User: An arginine juts from a helix of the target, a HigA family addiction module antidote protein, and meets a nanobody's CDR2 loop.

The target sequence is MAREPTHPGELMREILEEHVDVSISEAARRMNVSRPALYAVLNGTGAVTPEMALRFARLVKGEPDLYVQMQARRDLWLAEQRLKHQLDKIEPAV

The starting nanobody is QVQLVETGGGLVQPGGSLRLSCTASGFDLGDSAMTWYRQAPGKQRELVAVIEGSDDFRNYTDSVRGRFTISRDNTKNMVYLQMNSLKPEDTAVYYCNVLKGKSWGQGTQVTVSS

Predicted structure:
């Protein structure tokens, strides 16, 4: 059984620690986002929105699509777990 | 002690291919997400690719998408980076790591020049 996909915030946190020598607080300031919003993403408790991905990618000169795609995979997996019994009731058309 | 050893680098002409290998010791890859980074002289280390541990989902930075393929073999405790259609801009030292790992290897030099 597949496990929960990695939260993209784990990768974003690694990039900050290895690529950019600024604190999380300074990163939030430069990205013009609240500290709680950024901490939530980096700690894996908040979702990475397209806006957050764009702001982060701008800060680190990275690509936002990577974070967006990782978040989408995780969202799909979590939804599948939540909806399992409801999906079992849908008869395939093919 | 967690250790990562990168191999497979070398000198290659533009358009050529290389396959990098990453051997992990001191832990099992298991379900860990694994990454490749690279660092060109005078530049910051940049992400190249990531592979999920749970289902081998792969993602890449735009500059290598379509040209590089990350893969893993948990039975050998190894991660690979197949690099095709190499360009001079790919010249760098390449490093692998477990996501959020604190121990970095020496890396392997890839040089793409005519």
């Amino acid at each position: 059984m597949a496990r929960e996909p990695t939260h993209p915030g784990e990768l974003m946190r690694e990039i900050l620690e290895e690529h950019v020598d600024v604190s999380i607080s300074e990163a939030a300031r430069r990205m013009n986002v609240s500290r709680p919003a950024l901490y939530a993403v980096l700690n894996g408790t908040g979702a990475v929105t397209p806006e957050m991905a764009l702001r982060f990618a701008r800060l680190v000169k990275g690509e936002p699509d990577l974070y967006v795609q990782m978040q989408a995979r995780r969202d799909l997996w979590l939804a599948e777990q939540r909806l399992k019994h409801q999906l079992d009731k849908i008869e395939p058309a093919v | 002690q967690v250790q990562l050893v990168e191999t497979g680098g070398g000198l290659v002409q533009p358009g050529g291919s290389l396959r990098l290998s990453c051997t992990a010791s001191g832990f099992d890859l298991g379900d860990s997400a694994m990454t490749w980074y690279r660092q060109a002289p005078g530049k910051q280390r940049e992400l190249v690719a990531v592979i999920e541990g749970s289902d081998d989902f792969r993602n890449y930075t735009d500059s290598v998408r379509g040209r590089f393929t990350i893969s893993r073999d948990n039975t050998k405790n190894m991660v690979y980076l197949q690099m095709n259609s190499l360009k001079p801009e790919d010249t760098a030292v390449y490093y692998c790591n477990v996501l959020k790992g604190k121990s970095w290897g020496q890396g392997t030099q890839v040089t793409v020049s005519s």

Model: That is the target's Arg73, numbering each chain sequentially rather than by an antibody scheme. Binding has not been measured; all structures and outcomes here are computed predictions.

User: The first trial puts tryptophan in place of the binder's Phe57, which rests against target Arg73, and threonine in place of Arg58, which has no steady contact. Should we expect improvement?

Model: Yes, improvement is expected, and both edits carry forward. Trp57 spans target Gln69, Met70 and Arg73, while Thr58 makes no steady contact. The broader ring plausibly helps, though neither edit is isolated.

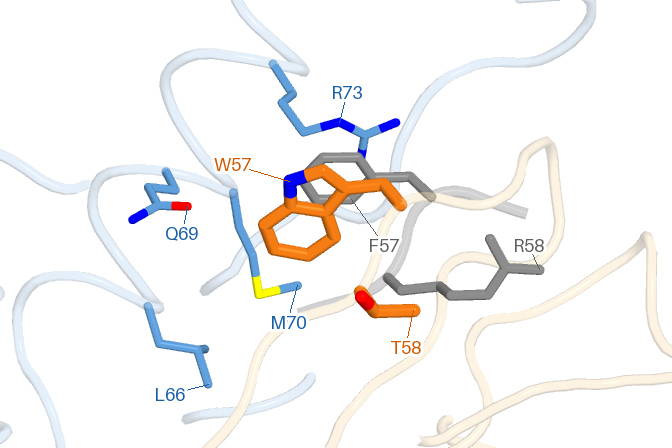
Tryptophan in place of Phe57 and threonine in place of Arg58 near target Gln69, Met70 and Arg73 (old side chains gray, new orange, target blue). The close-ups each come from a single predicted structure, whose polar contacts are dashed; the discussion ignores those that don't recur across predictions.

User: Binder Glu52 hydrogen-bonds to target Thr6, backbone included, and Lys102 grazes target Glu17. Does arginine in place of each gain or lose predicted affinity against the running best?

Model: It loses much predicted affinity, and no reliable pose emerges. Reversing the charge at 52 may disrupt the Thr6 bonds.

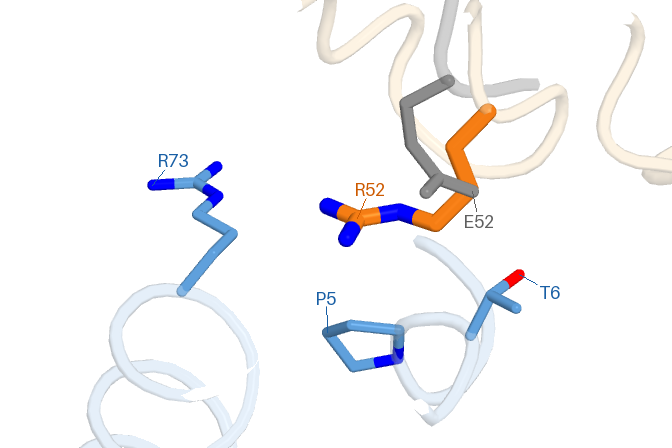
Arginine in place of Glu52, with target Thr6 and Arg73.

User: In the binder, Asp31's backbone bonds to target Arg3, and Leu99 in CDR3 lies against target Glu10, Leu11 and Glu14. Is threonine in place of Asp31, with histidine in place of Leu99, better?

Model: No, it is predicted to be poorer. Thr31 only brushes Arg3, and His99 hydrogen-bonds to Glu14 but leaves Glu10. A polar ring may suit this patch less than leucine.

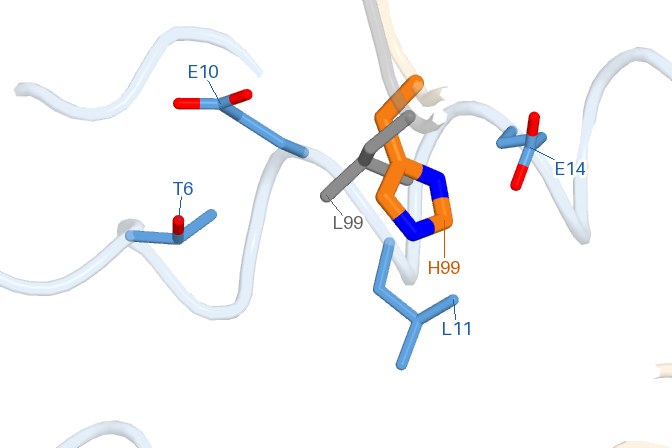
Histidine in place of Leu99, with target Glu10, Leu11 and Glu14.

User: Is the binder worse with just lysine in place of Glu52, the partner of target Thr6?

Model: Yes, far worse in the prediction, with no trustworthy pose. Lysine cannot accept hydrogen bonds as glutamate does, and the target's nearby arginines probably repel it.

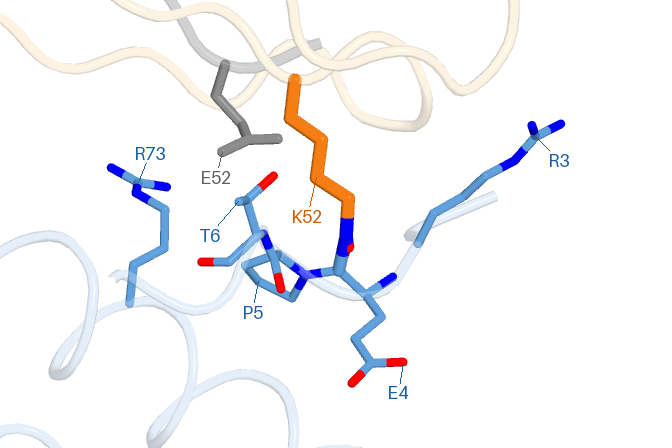
Lysine in place of Glu52, with target Arg3, Thr6 and Arg73.

User: What would you expect from threonine in place of Val98, which skims target Glu14, and tyrosine in place of Leu99, on target Glu10, Leu11 and Glu14?

Model: Much weaker binding is expected. Thr98 still skims Glu14, while Tyr99 trades Glu10 for target Thr6. The ring may be too bulky here.

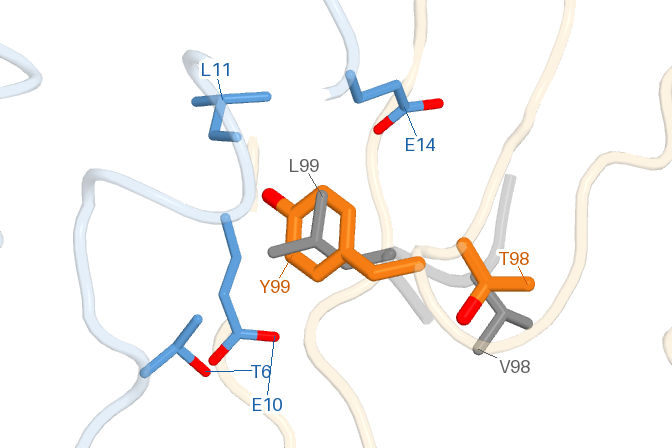
Tyrosine in place of Leu99 and threonine in place of Val98, with target Thr6, Leu11 and Glu14.

User: Is weaker binding predicted with asparagine in place of Asp31, bonded to target Arg3, and arginine in place of Thr35, which grazes target Leu11 and Glu14?

Model: Yes, weaker binding is predicted. Asn31 hydrogen-bonds to Arg3 and Arg35 forms a salt bridge with Glu14, but binder Asn97 and Leu99 lose Glu14, and binder Leu47 loses Leu11. The arginine seems to crowd its neighbors.

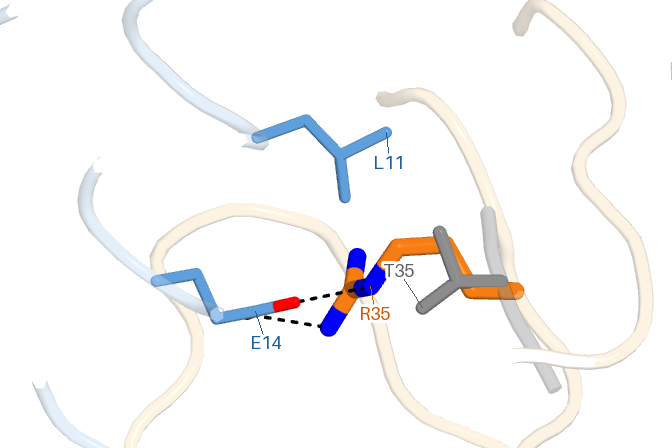
Arginine in place of Thr35, with target Leu11 and Glu14.

User: Should we expect improvement from glycine in place of Asp31 and threonine in place of Glu52, which bond to target Arg3 and Thr6 respectively?

Model: No, expect a steep decline. Gly31 hardly reaches Arg3, and Thr52 merely brushes target Arg73. Threonine is probably too short to keep the Thr6 bonds.

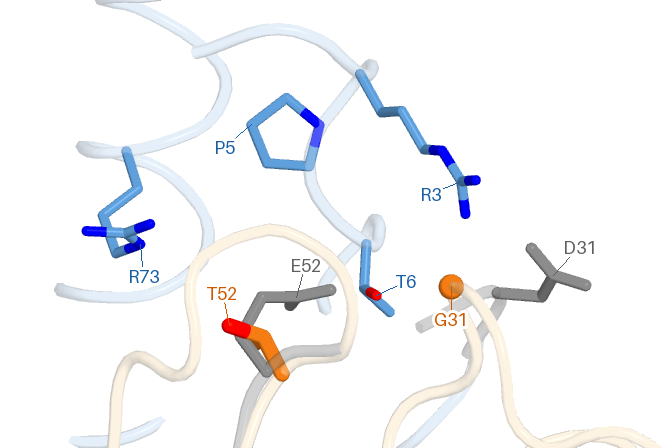
Threonine in place of Glu52 and glycine in place of Asp31, with target Arg3, Thr6 and Arg73.

User: Binder Thr35 lightly touches target Leu11 and Glu14, where Leu99 packs. Does aspartate in place of Thr35, with proline in place of Leu99, gain or lose predicted affinity?

Model: Predicted affinity falls sharply, and the pose is uncertain. Aspartate could repel Glu14, and proline could distort CDR3.

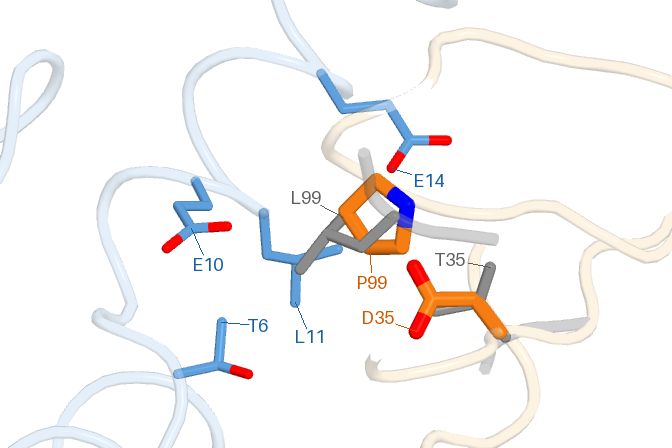
Proline in place of Leu99 and aspartate in place of Thr35, with target Leu11 and Glu14.

User: Is the binder better with lysine in place of Ser32, which grazes target Arg3, and serine in place of Asp55, salt-bridged to target Arg73?

Model: No, it is modelled as far poorer. Lys32 finds no steady partner, and Ser55 offers Arg73 only a hydrogen bond. Losing the charge pair is a plausible cause.

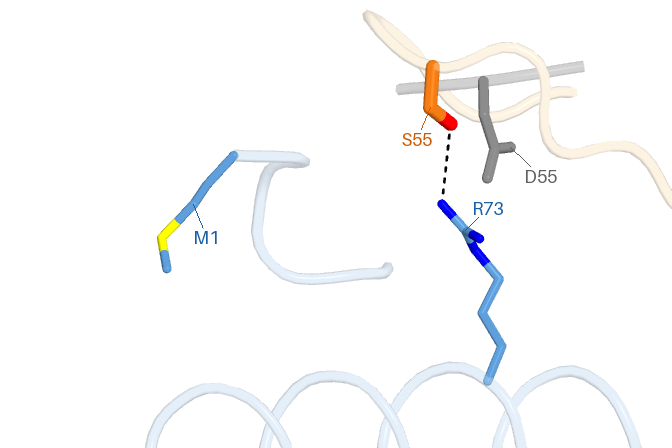
Serine in place of Asp55, with target Arg73.

User: Is it worse with glutamate in place of Asp31, bonded to target Arg3, and isoleucine in place of Leu99, on target Glu10, Leu11 and Glu14?

Model: No, predicted binding is about the same, so the running best stays. Glu31 only grazes Arg3, and Ile99 keeps Glu10 and Leu11. A leucine-sized aliphatic side chain apparently suffices.

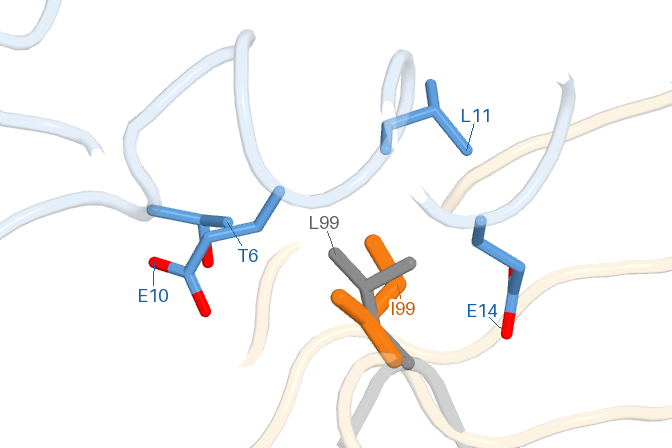
Isoleucine in place of Leu99, with target Glu10, Leu11 and Glu14.

User: What would you expect from leucine in place of Ala33, a CDR1 residue just brushing target Thr6?

Model: Stronger binding is expected, so this edit is kept. Leu33 reaches target Leu11, although binder Leu47 loses that contact. The larger nonpolar side chain probably fills spare room.

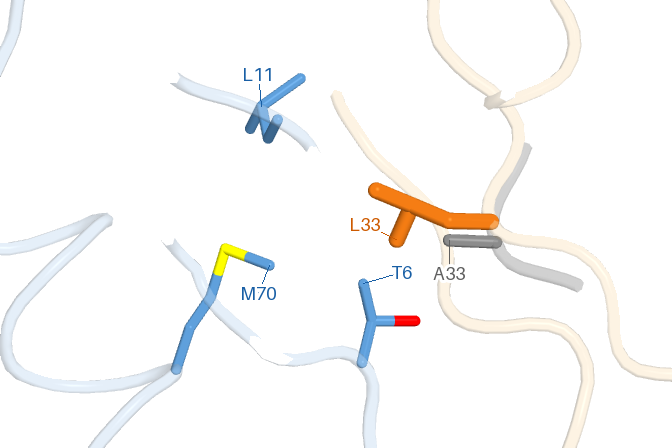
Leucine in place of Ala33, with target Thr6 and Leu11.

User: Is weaker binding expected with serine in place of Asp55, paired with target Arg73, and phenylalanine in place of Leu99, on target Glu10, Leu11 and Glu14?

Model: Yes, much weaker binding is predicted. Ser55 scarcely meets Arg73, and Phe99 lies on target Thr6 and Glu10, away from Leu11. Either the lost salt bridge or the bulky ring could be responsible.

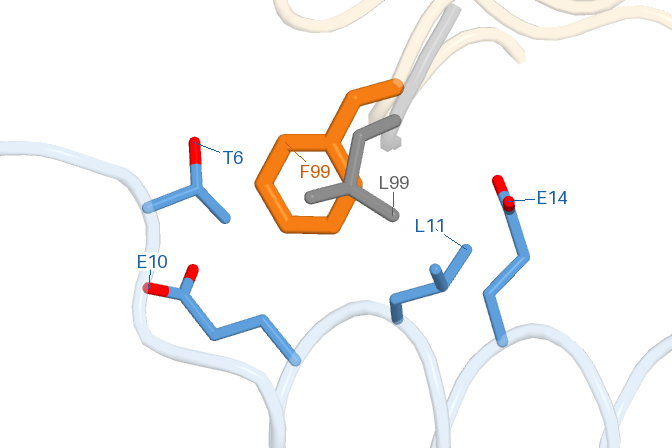
Phenylalanine in place of Leu99, with target Thr6, Glu10 and Leu11.

User: Should we expect improvement from threonine in place of Leu33, which sits against target Leu11?

Model: No, expect no meaningful change, and leucine stays. Thr33 hydrogen-bonds to target Thr6, perhaps offsetting the lost packing.

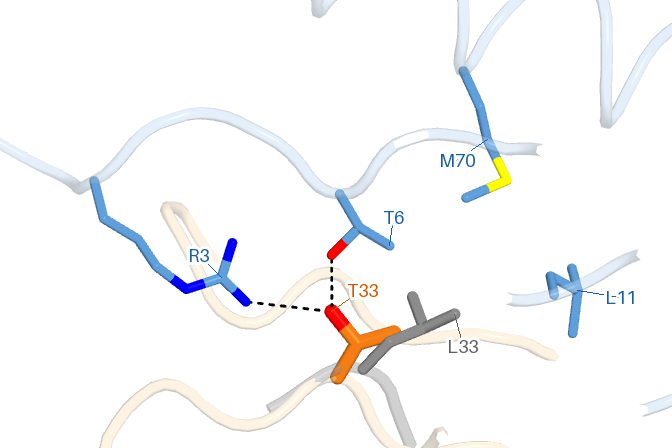
Threonine in place of Leu33, with target Thr6 and Leu11.

User: Binder Asp31 now leans on target Arg3, and Lys100 grazes target Glu14. Does glycine in place of each gain or lose predicted affinity?

Model: Neither; predicted affinity is conserved, and the running best stands. Gly31 lets go of Arg3, while Gly100's backbone bonds to Glu14. Both side chains look dispensable here.

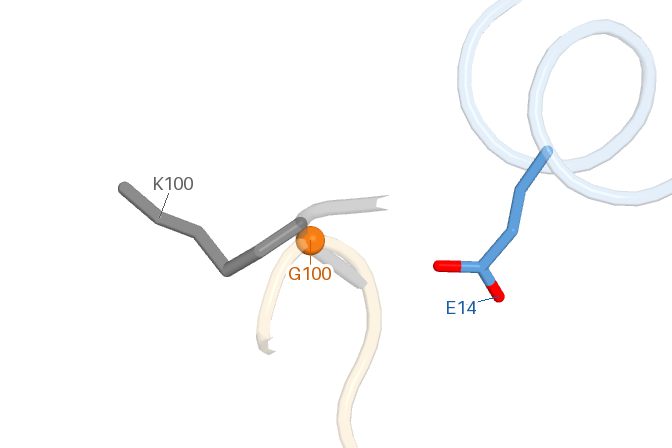
Glycine in place of Lys100, with target Glu14.

User: Is the binder better with serine in place of Leu33, the neighbor of target Leu11?

Model: No, it is predicted to be poorer. Ser33 bonds to target Thr6 as threonine does, so threonine's extra methyl group may matter. Like alanine, serine is probably too small.

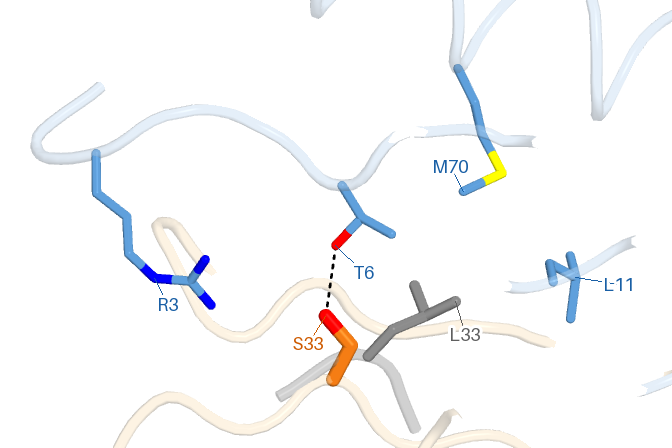
Serine in place of Leu33, with target Thr6 and Leu11.

User: Binder Ser54 grazes target Arg3, while Asn59 packs against target Leu66 and hydrogen-bonds to target Gln69. Is it worse with glutamate in place of Ser54 and alanine in place of Asn59?

Model: No, predicted binding is better, and both edits carry forward. Glu54 only brushes target Ala2, Ala59 rests on Gln69, and binder Leu47 settles onto target Leu11 and Leu66. The contacts don't clearly explain the gain.

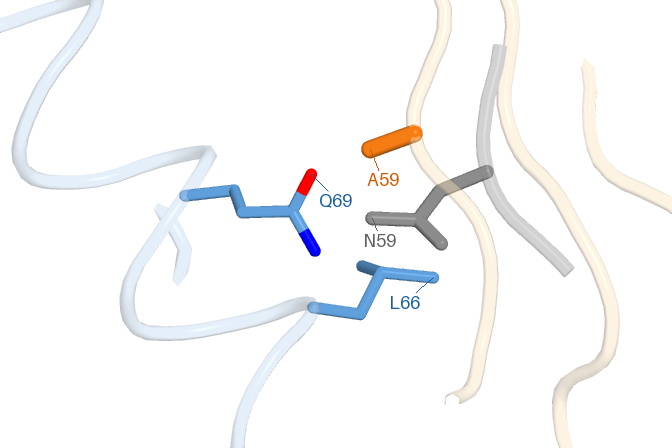
Alanine in place of Asn59, with target Leu66 and Gln69.

User: What would you expect from glycine in place of Asp31, now salt-bridged to target Arg3, and asparagine in place of Ala59, on target Gln69?

Model: Roughly unchanged binding is expected, so neither edit is kept. Gly31 retains a backbone bond to Arg3. Asn59 bonds to target Asp65 and Gln69 and covers target Leu66, while binder Leu47 loses its leucine contacts. These exchanges may cancel, which cautions against crediting alanine for the previous gain.

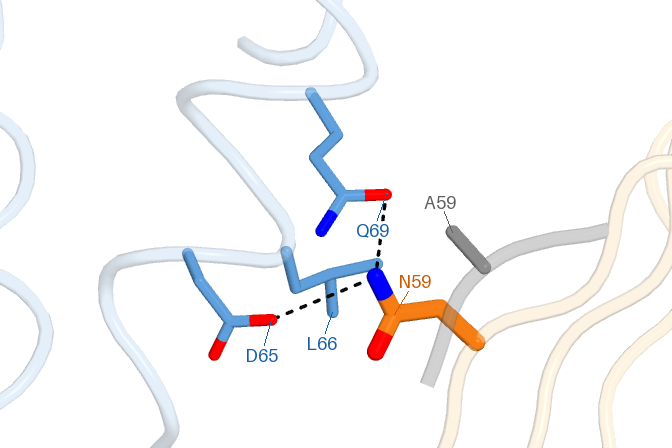
Asparagine in place of Ala59, with target Asp65, Leu66 and Gln69.

User: Which design is best overall, and what does this target want?

Model: The best carries Leu33, Glu54, Trp57, Thr58 and Ala59. It has a confidently modelled interface and is predicted to bind far better than the start.

Its sequence is QVQLVETGGGLVQPGGSLRLSCTASGFDLGDSLMTWYRQAPGKQRELVAVIEGEDDWTAYTDSVRGRFTISRDNTKNMVYLQMNSLKPEDTAVYYCNVLKGKSWGQGTQVTVSS

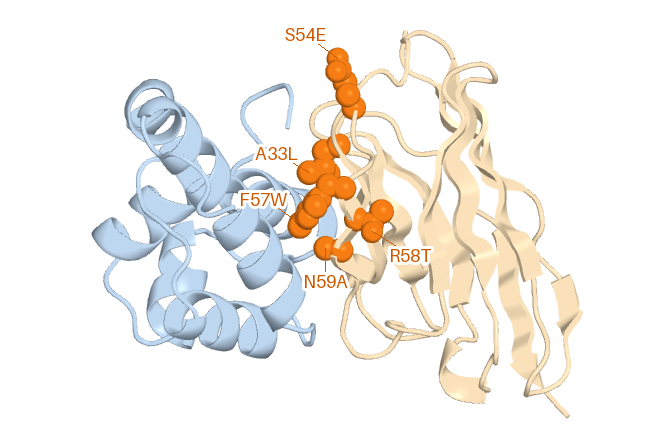
The final complex, target pale blue and binder pale orange, with side chains that differ from the start as orange spheres.

The predictions favor an acidic CDR2: Glu52 bonding to target Thr6 and pairing with target Arg3 and Arg73, and Asp55 also pairing with Arg73. They favor tryptophan at binder position 57 across target Gln69, Met70 and Arg73, leucine or isoleucine at 99 against target Glu10 and Leu11, and leucine or threonine at 33 beside target Thr6. Binder positions 31, 59 and 100 appear more tolerant.

They disfavor a positive or short residue at binder position 52, and alanine or serine at 33. Rings at 99, charges at 35 and serine at 55 also look best avoided, though each appears only alongside another edit.